The site on this SLOG family protein from Arthrobacter posed a mixed chemical problem. A largely helical surface of small residues, with an exposed phenylalanine, lay beside several aspartates and an arginine, so a binder had to cover nonpolar ground while accommodating charges of both signs.

Target sequence: MTAETQTQISAPVQIPAPKQHRVLVTGSREWADFDLVDQALDAALALLQVPITMQDTVTLCHGAARGLDSLAAAVAGGRGWKVEEHPARWNEHSADCPAWHLTPIVQSTCKMAGHRRNHEMIALGADVVIAFPTGEENSGLSKGTWGCARAAMEAQLPTLVLWKNNFWPWSQSARQLVIDERARTLKDPADHNAAPAPVGTLLPIPF

Starting design, a 70-residue helical minibinder: MTQIEEIFAVLRNFSDEQAEQYMKVMYRQMQRLLEAAGGDPEERERVLSWYLSVFDAALEVLEDNERRRQ

Co-folded model of the target and the binder:
């Protein structure tokens, strides 16, 4: 009994490192809405059960593209998240490339590079994946975003799809839930307007 | 590279409107953290110091954009 009592009373406490979390984002290169990005990051924290005072335990993983990637990197970075870039290697081909990718006279870039980069990010793992498409699945818009979201869901990563200003908190079955929720939500835009957005409280930055 | 330098590298490509919207969102995040800090002076100083740096980076984007227009 005495040794156990001594370790409880006076020894310096060895505090284990806080659990680390990875949030993967994918979205349109045309994304421009900062408030929705900010709200999506809050949804990720809620799913992870991470309080805003411990956001330095979260790493944002993104593809270093313009649009959503840039906005999310800036917002996450300003929140104090770690930020991890995964740029596509547009000038590299792999053994899996079709032969026509290997004709550098016409194409110096590999159009599969973005797809490979997305799968590399998914393979590193994520605790939450957030997709920001700008068009319906199968519309021809946001094909890379939908492809990344589908790959994440197939890898059984928790996936959130932000579509027409709705949050779609997800399990591995998220594709079907997105389809069903999108059909229902298009008839009730009030759900979009119900999300709290304290945009009117911003004060000018002193200088 | 510091975290602020990494943030600025992203912000440099923002338009004036994007930098302004970014600052609005970051001000909201600062307010939430100040509320969570309550009266703790060390935590309040950490939050204020960090967001001053974030706002300085975003304001530099506005100044850089203005210089490019001249």
């Amino acid at each position: 009994m005495t040794a156990e009592t001594q370790t409880q009373i006076s020894a310096p406490v060895q505090i284990p490192a806080p659990k680390q979390h990875r949030v993967l984002v994918t979205g349109s290169r045309e994304w421009a809405d900062f408030d929705l990005v900010d709200q999506a990051l809050d949804a990720a924290l809620a799913l992870l059960q991470v309080p805003i005072t411990m956001q330095d335990t979260v790493t944002l993983c993104h593809g270093a593209a313009r649009g959503l990637d840039s906005l999310a990197a800036a917002v996450a970075g300003g929140r104090g998240w770690k930020v991890e870039e995964h740029p596509a290697r547009w000038n590299e081909h792999s053994a899996d490339c079709p032969a026509w990718h290997l004709t550098p006279i016409v194409q110096s870039t590999c159009k599969m590079a973005g797809h490979r980069r997305n799968h590399e990010m998914i393979a590193l793992g994520a605790d939450v994946v957030i997709a920001f498409p700008t068009g319906e699945e199968n519309s021809g818009l946001s094909k890379g975003t939908w492809g990344c979201a589908r790959a994440a869901m197939e890898a059984q990563l928790p996936t959130l799809v932000l579509w027409k200003n709705n949050f779609w908190p997800w399990s591995q079955s998220a594709r079907q839930l997105v389809i069903d929720e999108r059909a229902r939500t298009l008839k009730d835009p009030a759900d979009h307007n119900a999300a709290p957005a304290p945009v009117g409280t911003l004060l000018p930055i002193p200088f | 590279m510091t975290q602020i330098e990494e943030i600025f590298a992203v912000l440099r490509n923002f338009s004036d409107e994007q930098a302004e919207q970014y600052m609005k969102v970051m001000y909201r995040q600062m307010q939430r953290l100040l509320e969570a800090a309550g009266g703790d002076p060390e935590e309040r100083e950490r939050v204020l110091s960090w967001y001053l740096s974030v706002f300085d980076a975003a304001l530099e984007v506005l100044e850089d954009n203005e210089r490019r227009r001249q």

All structures and binding outcomes described here were computational predictions rather than measurements. At each step, a script made substitutions in the best binder so far, termed the reference.

## Step 1: Gln29→Glu

With Gln29→Glu in helix 2, predicted affinity fell sharply. Gln29 had hydrogen-bonded to target Asp38 and packed against target Arg79, whereas the variant could not be placed reliably. A carboxylate cannot donate that hydrogen bond and was probably repelled by Asp38.

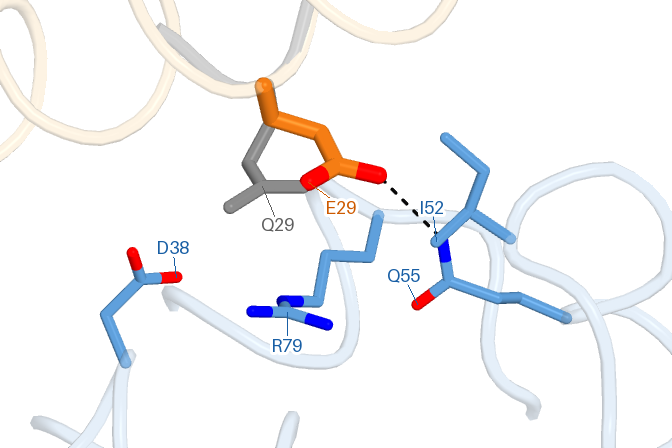
Gln29→Glu near target Asp38 and Arg79, with the old side chain in gray, the new one in orange and target residues in blue. These views use one predicted model apiece and draw its polar contacts as dashes; only those that persist from model to model count as bonds in the text.

## Step 2: Met23→Ile + Trp50→Leu + Val54→Ser

Once Met23→Ile + Trp50→Leu + Val54→Ser was in the sequence, modelled affinity was much lower. In helix 3, Trp50 had lain against target Gly78 and hydrogen-bonded to its backbone; leucine, lacking a side-chain donor, rested on target Gly80 instead. Position 23 stayed off the interface and position 54 at its edge, while helix 1 lost several contacts. Losing the indole was a plausible but unisolated cause.

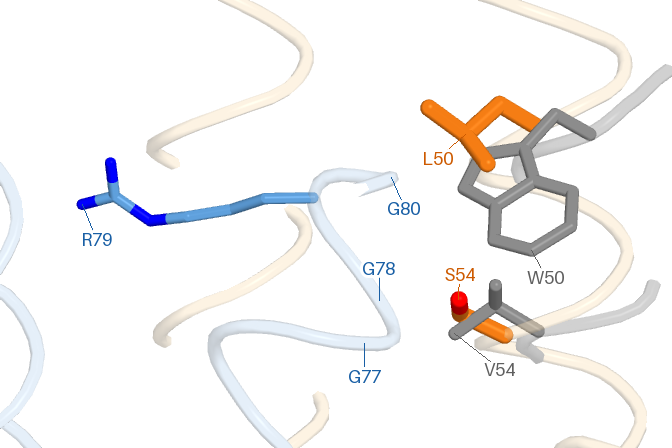
Trp50→Leu + Val54→Ser near target Gly77, Gly78, Arg79 and Gly80.

## Step 3: Gln3→Glu + Arg28→Lys + Phe55→Asp

The Gln3→Glu + Arg28→Lys + Phe55→Asp variant was expected to bind far less tightly than the reference. Gln3 in helix 1 had hydrogen-bonded to the backbone of target Trp81, and Arg28 in helix 2 had formed salt bridges with target Asp35 and Asp38. Phe55 in helix 3 had no stable target contact, although a charge there might have disturbed the fold. No dependable binding mode emerged, and the effects could not be separated.

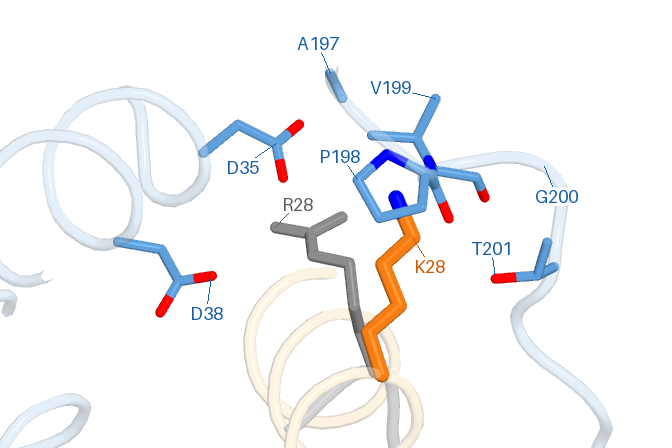
Arg28→Lys near target Asp35 and Asp38, with the variant overlaid on the reference pose.

## Step 4: Gln3→Ile + Gln18→Lys + Met23→Phe

With Gln3→Ile + Gln18→Lys + Met23→Phe, predicted affinity stayed about level. Ile3 gave up the hydrogen bond to target Trp81 and only grazed target Gly77, suggesting that this bond was dispensable. In helix 2, Lys18 packed on target Phe34 as glutamine had, and position 23 remained out of contact.

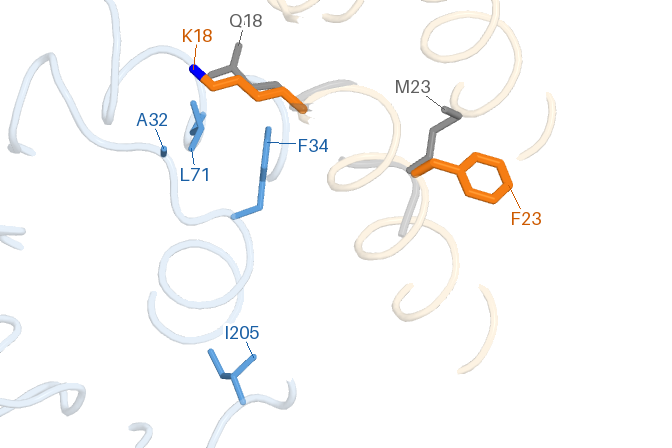
Gln18→Lys + Met23→Phe with target Ala32, Phe34 and Leu71.

## Step 5: Phe55→Tyr

Once Phe55→Tyr was introduced, computed affinity was much lower. The variant had no reliable placement, although Phe55 had made no lasting target contact. The interface offered no explanation; the binder's own core may have tolerated a polar group poorly.

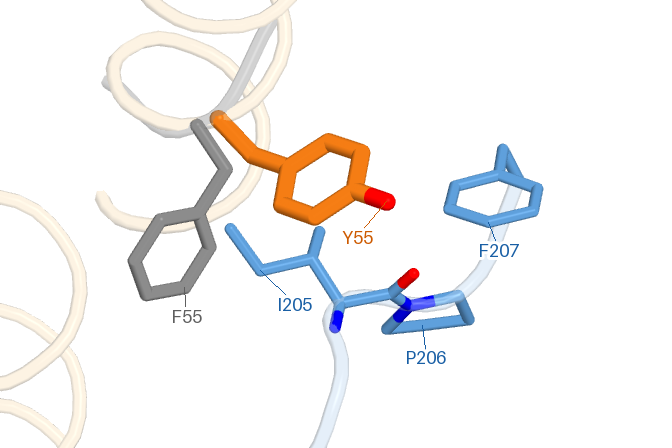
Phe55→Tyr with target Ile205, Pro206 and Phe207, the variant overlaid on the reference pose.

## Step 6: Arg12→Gln + Gln29→Met + Gln31→Leu

The Arg12→Gln + Gln29→Met + Gln31→Leu variant was predicted to bind more tightly and became the reference. Met29 lost the hydrogen bond to target Asp38 but still packed against target Arg79, whose aliphatic stem may suit a flexible, nonpolar neighbour. Positions 12 (helix 1) and 31 (helix 2) had no persistent target contact before or after. All three substitutions were carried forward, and none could be credited individually.

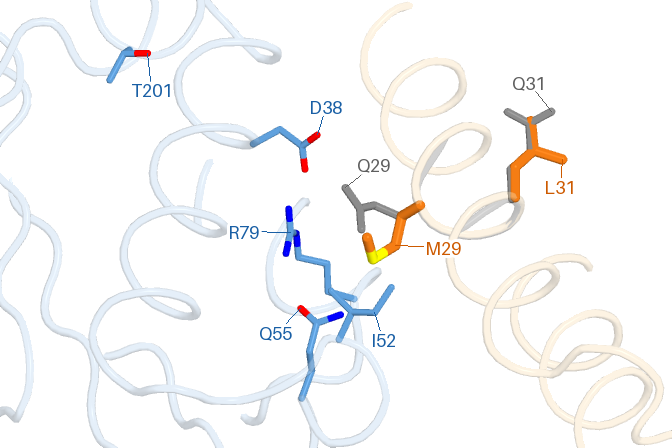
Gln29→Met + Gln31→Leu with target Asp38, Ile52, Gln55 and Arg79.

## Step 7: Arg28→Glu

With Arg28→Glu, expected affinity dropped steeply. Arg28 had paired with target Asp35 in the reference, and the variant found no well-defined pose. Charge reversal presumably turned attraction into repulsion at this acidic patch.

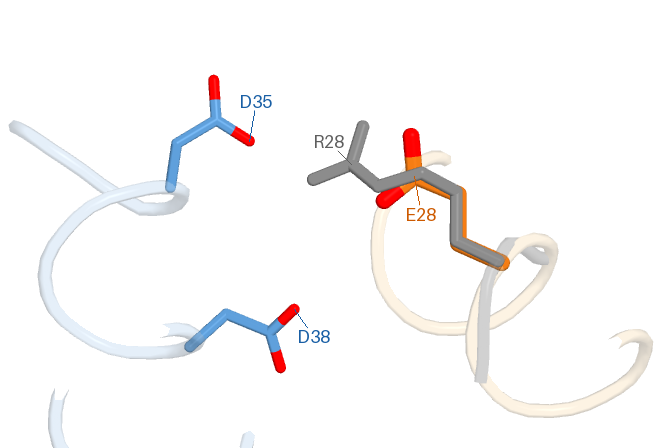
Arg28→Glu near target Asp35 and Asp38, with the variant overlaid on the reference pose.

## Step 8: Val10→Ile

Once Val10→Ile was in helix 1, predicted affinity was essentially unchanged, and the reference was kept. Both side chains packed against target Ser70, Ala73 and Ala74. This shallow patch apparently accepted an extra carbon without rewarding it.

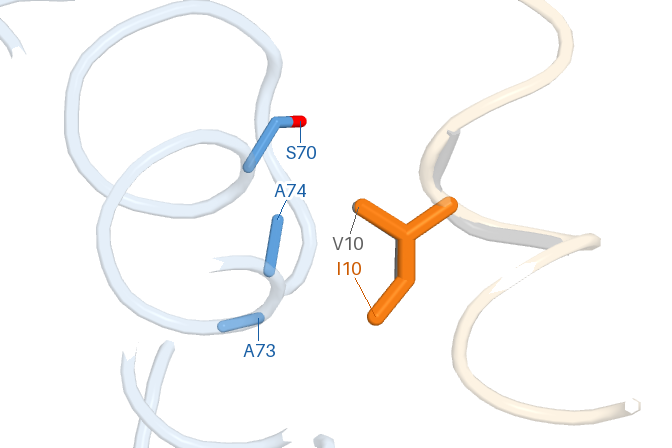
Val10→Ile against target Ser70, Ala73 and Ala74.

## Step 9: Phe14→Leu + Tyr22→Arg + Val54→Ile

The Phe14→Leu + Tyr22→Arg + Val54→Ile variant was modelled as a far weaker binder. Phe14, in the loop after helix 1, had covered target Phe34, Ser70 and Ala74. Tyr22 in helix 2 had packed on target Phe34, Ala74 and Val75 and hydrogen-bonded to the Ala74 backbone, while Val54 only brushed target Gly78. The variant could not be positioned with confidence, perhaps because it removed both rings and brought a charge to a nonpolar surface.

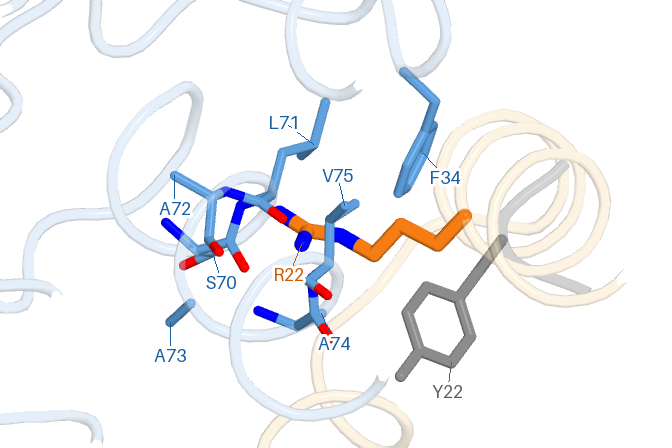
Tyr22→Arg near target Phe34, Ala74 and Val75, with the variant overlaid on the reference pose.

## Step 10: Ala36→Lys

With Ala36→Lys, computed affinity decreased greatly. Ala36, late in helix 2, had lightly touched target Thr53, and the variant had no reliable pose. A long, charged side chain may have crowded that target loop, although so faint a contact left the cause uncertain.

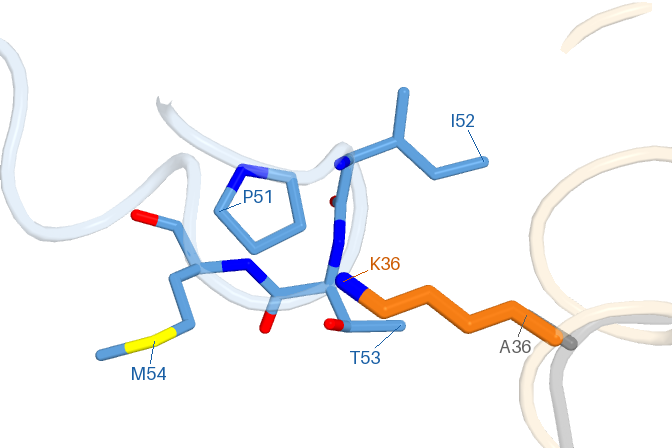
Ala36→Lys near target Ile52 and Thr53, with the variant overlaid on the reference pose.

## Step 11: Val10→Lys + Phe14→Leu + Met26→Val

Once Val10→Lys + Phe14→Leu + Met26→Val was in place, predicted affinity was much lower. Val10 and Phe14 had shared the surface around target Ala74, and Met26 in helix 2 had reached target Val75 and Gly78. The binder adopted another pose, in which none of these positions held a contact. Added charge and shorter nonpolar side chains probably spoiled the fit together.

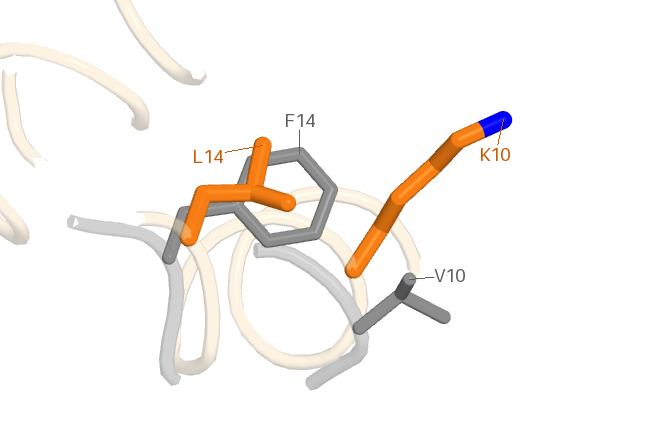
Val10→Lys + Phe14→Leu, with the old binder overlaid on the new pose and no target residue close enough to draw.

## Step 12: Met29→Arg

Taken alone, Met29→Arg was expected to weaken binding greatly. Met29 had rested on target Arg79, which probably repelled the new arginine, and no convincing pose remained. Together with step 1, this suggested that a position between target Asp38 and Arg79 suited neither charge.

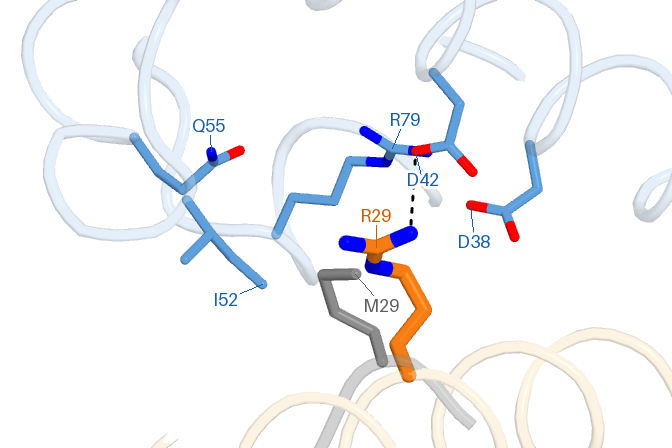
Met29→Arg near target Asp38, Asp42 and Arg79.

## Step 13: Phe14→Val + Leu33→Val + Ala36→Ser

With Phe14→Val + Leu33→Val + Ala36→Ser, modelled affinity decreased. Val14 still met target Phe34 but no longer Ser70 or Ala74. In helix 2, Leu33 had packed on target Ile52 and Thr53, whereas Val33 only skimmed Ile52; Ser36 remained marginal. The pose shifted, binder Tyr51 lost its packing on target Gly78, and binder Glu6 approached the like-charged target Glu85. The valines were plausibly too short, though neither was tested alone.

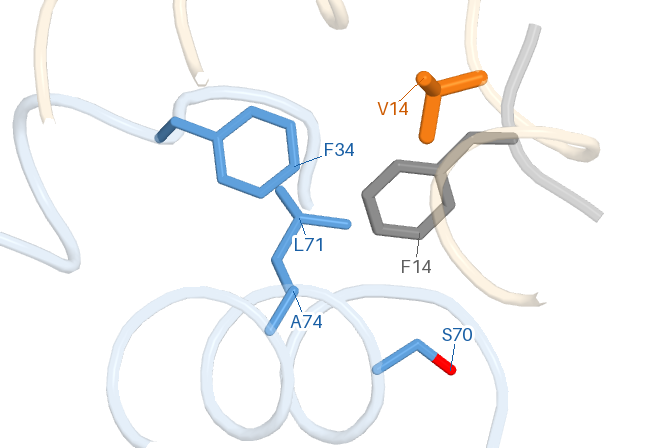
Phe14→Val with target Phe34, Ser70, Leu71 and Ala74.

## Step 14: Tyr22→Trp

Once Tyr22→Trp was introduced, predicted affinity was lower. Tryptophan retained the packing on target Phe34, Ala74 and Val75 and the hydrogen bond to the Ala74 backbone. The contacts therefore did not explain the decline, although the larger ring may have fitted less comfortably.

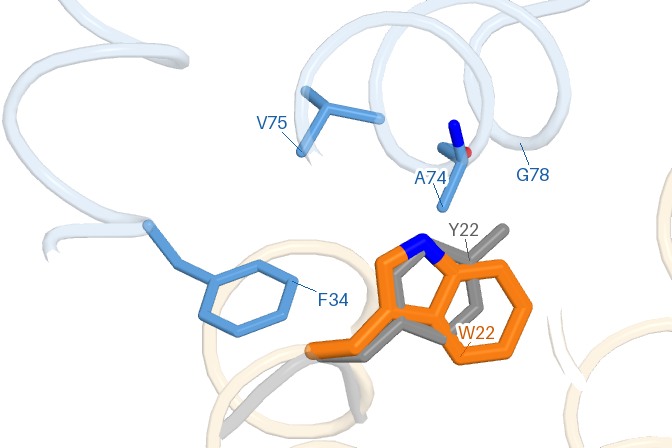
Tyr22→Trp near target Phe34, Ala74 and Val75, with the old binder overlaid on the new pose.

## Step 15: Tyr22→Phe

Taken alone, the Tyr22→Phe variant was predicted to bind more tightly, and it became the reference. Phe22 kept the packing on target Phe34, Ala74 and Val75 without the backbone hydrogen bond, and binder Trp50 gained packing against target Gly78. Burying the hydroxyl may have cost more than its bond repaid. With the tryptophan result, this suggested a preference for a compact, nonpolar ring.

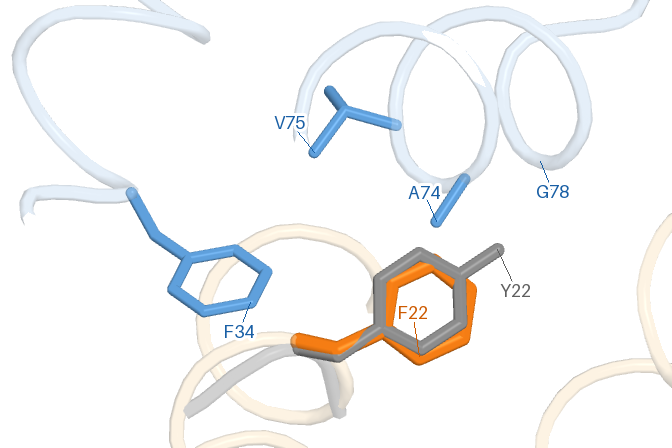
Tyr22→Phe against target Phe34, Ala74, Val75 and Gly78.

## Step 16: Gln21→Leu

With Gln21→Leu in helix 2, expected affinity held roughly steady, and the substitution was not retained. Both residues packed on target Phe34, so added hydrophobicity seemed to offer little here.

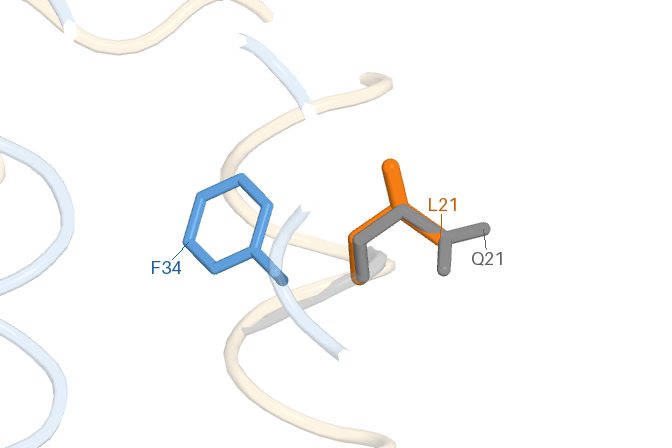
Gln21→Leu beside target Phe34.

## Step 17: Met29→Gln + Arg32→Glu + Gln70→Arg

Once Met29→Gln + Arg32→Glu + Gln70→Arg was in the sequence, computed affinity was much lower. Met29 had packed on target Arg79. Arg32 in helix 2, despite lying near that like charge, had formed a salt bridge with target Asp42 and packed on target Ile52. These contacts vanished in a different pose, and the binder's terminal position 70 remained free. Because the starting design had accommodated Gln29, charge reversal at position 32 was the likelier cause, though it was not isolated.

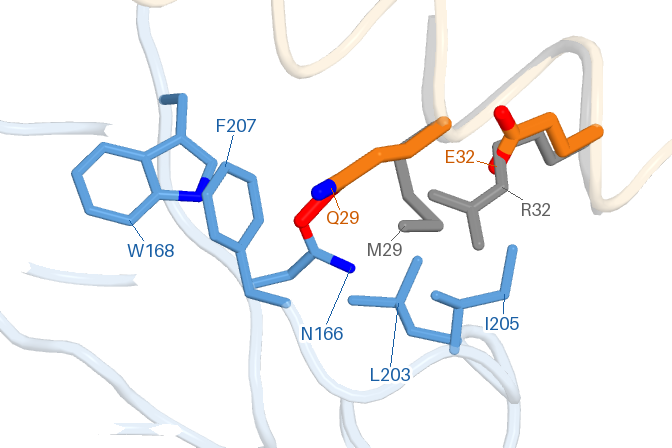
Met29→Gln + Arg32→Glu with target Asn166, Trp168 and Phe207, the old binder overlaid on the new pose.

## Final design and site preferences

The best design came from step 15 and carried Arg12→Gln + Tyr22→Phe + Gln29→Met + Gln31→Leu. Its interface was modelled with confidence, and its predicted binding was far stronger than that of the starting design.

Final sequence: MTQIEEIFAVLQNFSDEQAEQFMKVMYRMMLRLLEAAGGDPEERERVLSWYLSVFDAALEVLEDNERRRQ

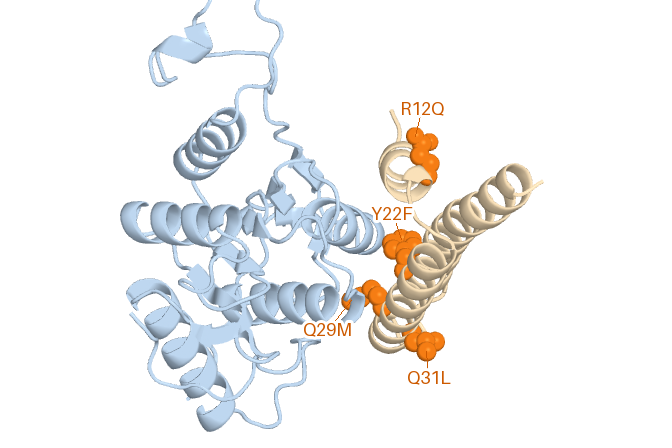
The final complex, with the target in pale blue, the binder in pale orange and side chains differing from the start as orange spheres.

The predictions favored nonpolar cover for target Phe34 and the Ser70–Gly78 helix, supplied by binder Ile7, Val10, Phe14, Phe22, Val25 and Met26. Position 22 did best with phenylalanine, and position 10 accepted valine or isoleucine. Binder Trp50 and Tyr51 added rings and hydrogen bonds at target Gly78, and Leu33 covered target Ile52 and Thr53, although none was varied alone.

On the charged side, the predictions favored binder Arg28 facing target Asp35 and Asp38, probably Arg32 facing target Asp42, and a neutral residue such as methionine at position 29 against target Arg79. They disfavored glutamate at 28, either charge at 29, lysine at 36, tryptophan at 22 and a polar replacement for Phe55. Combinations that shortened the nonpolar side chains at 14, 26, 33 or 50 were also predicted to bind less well.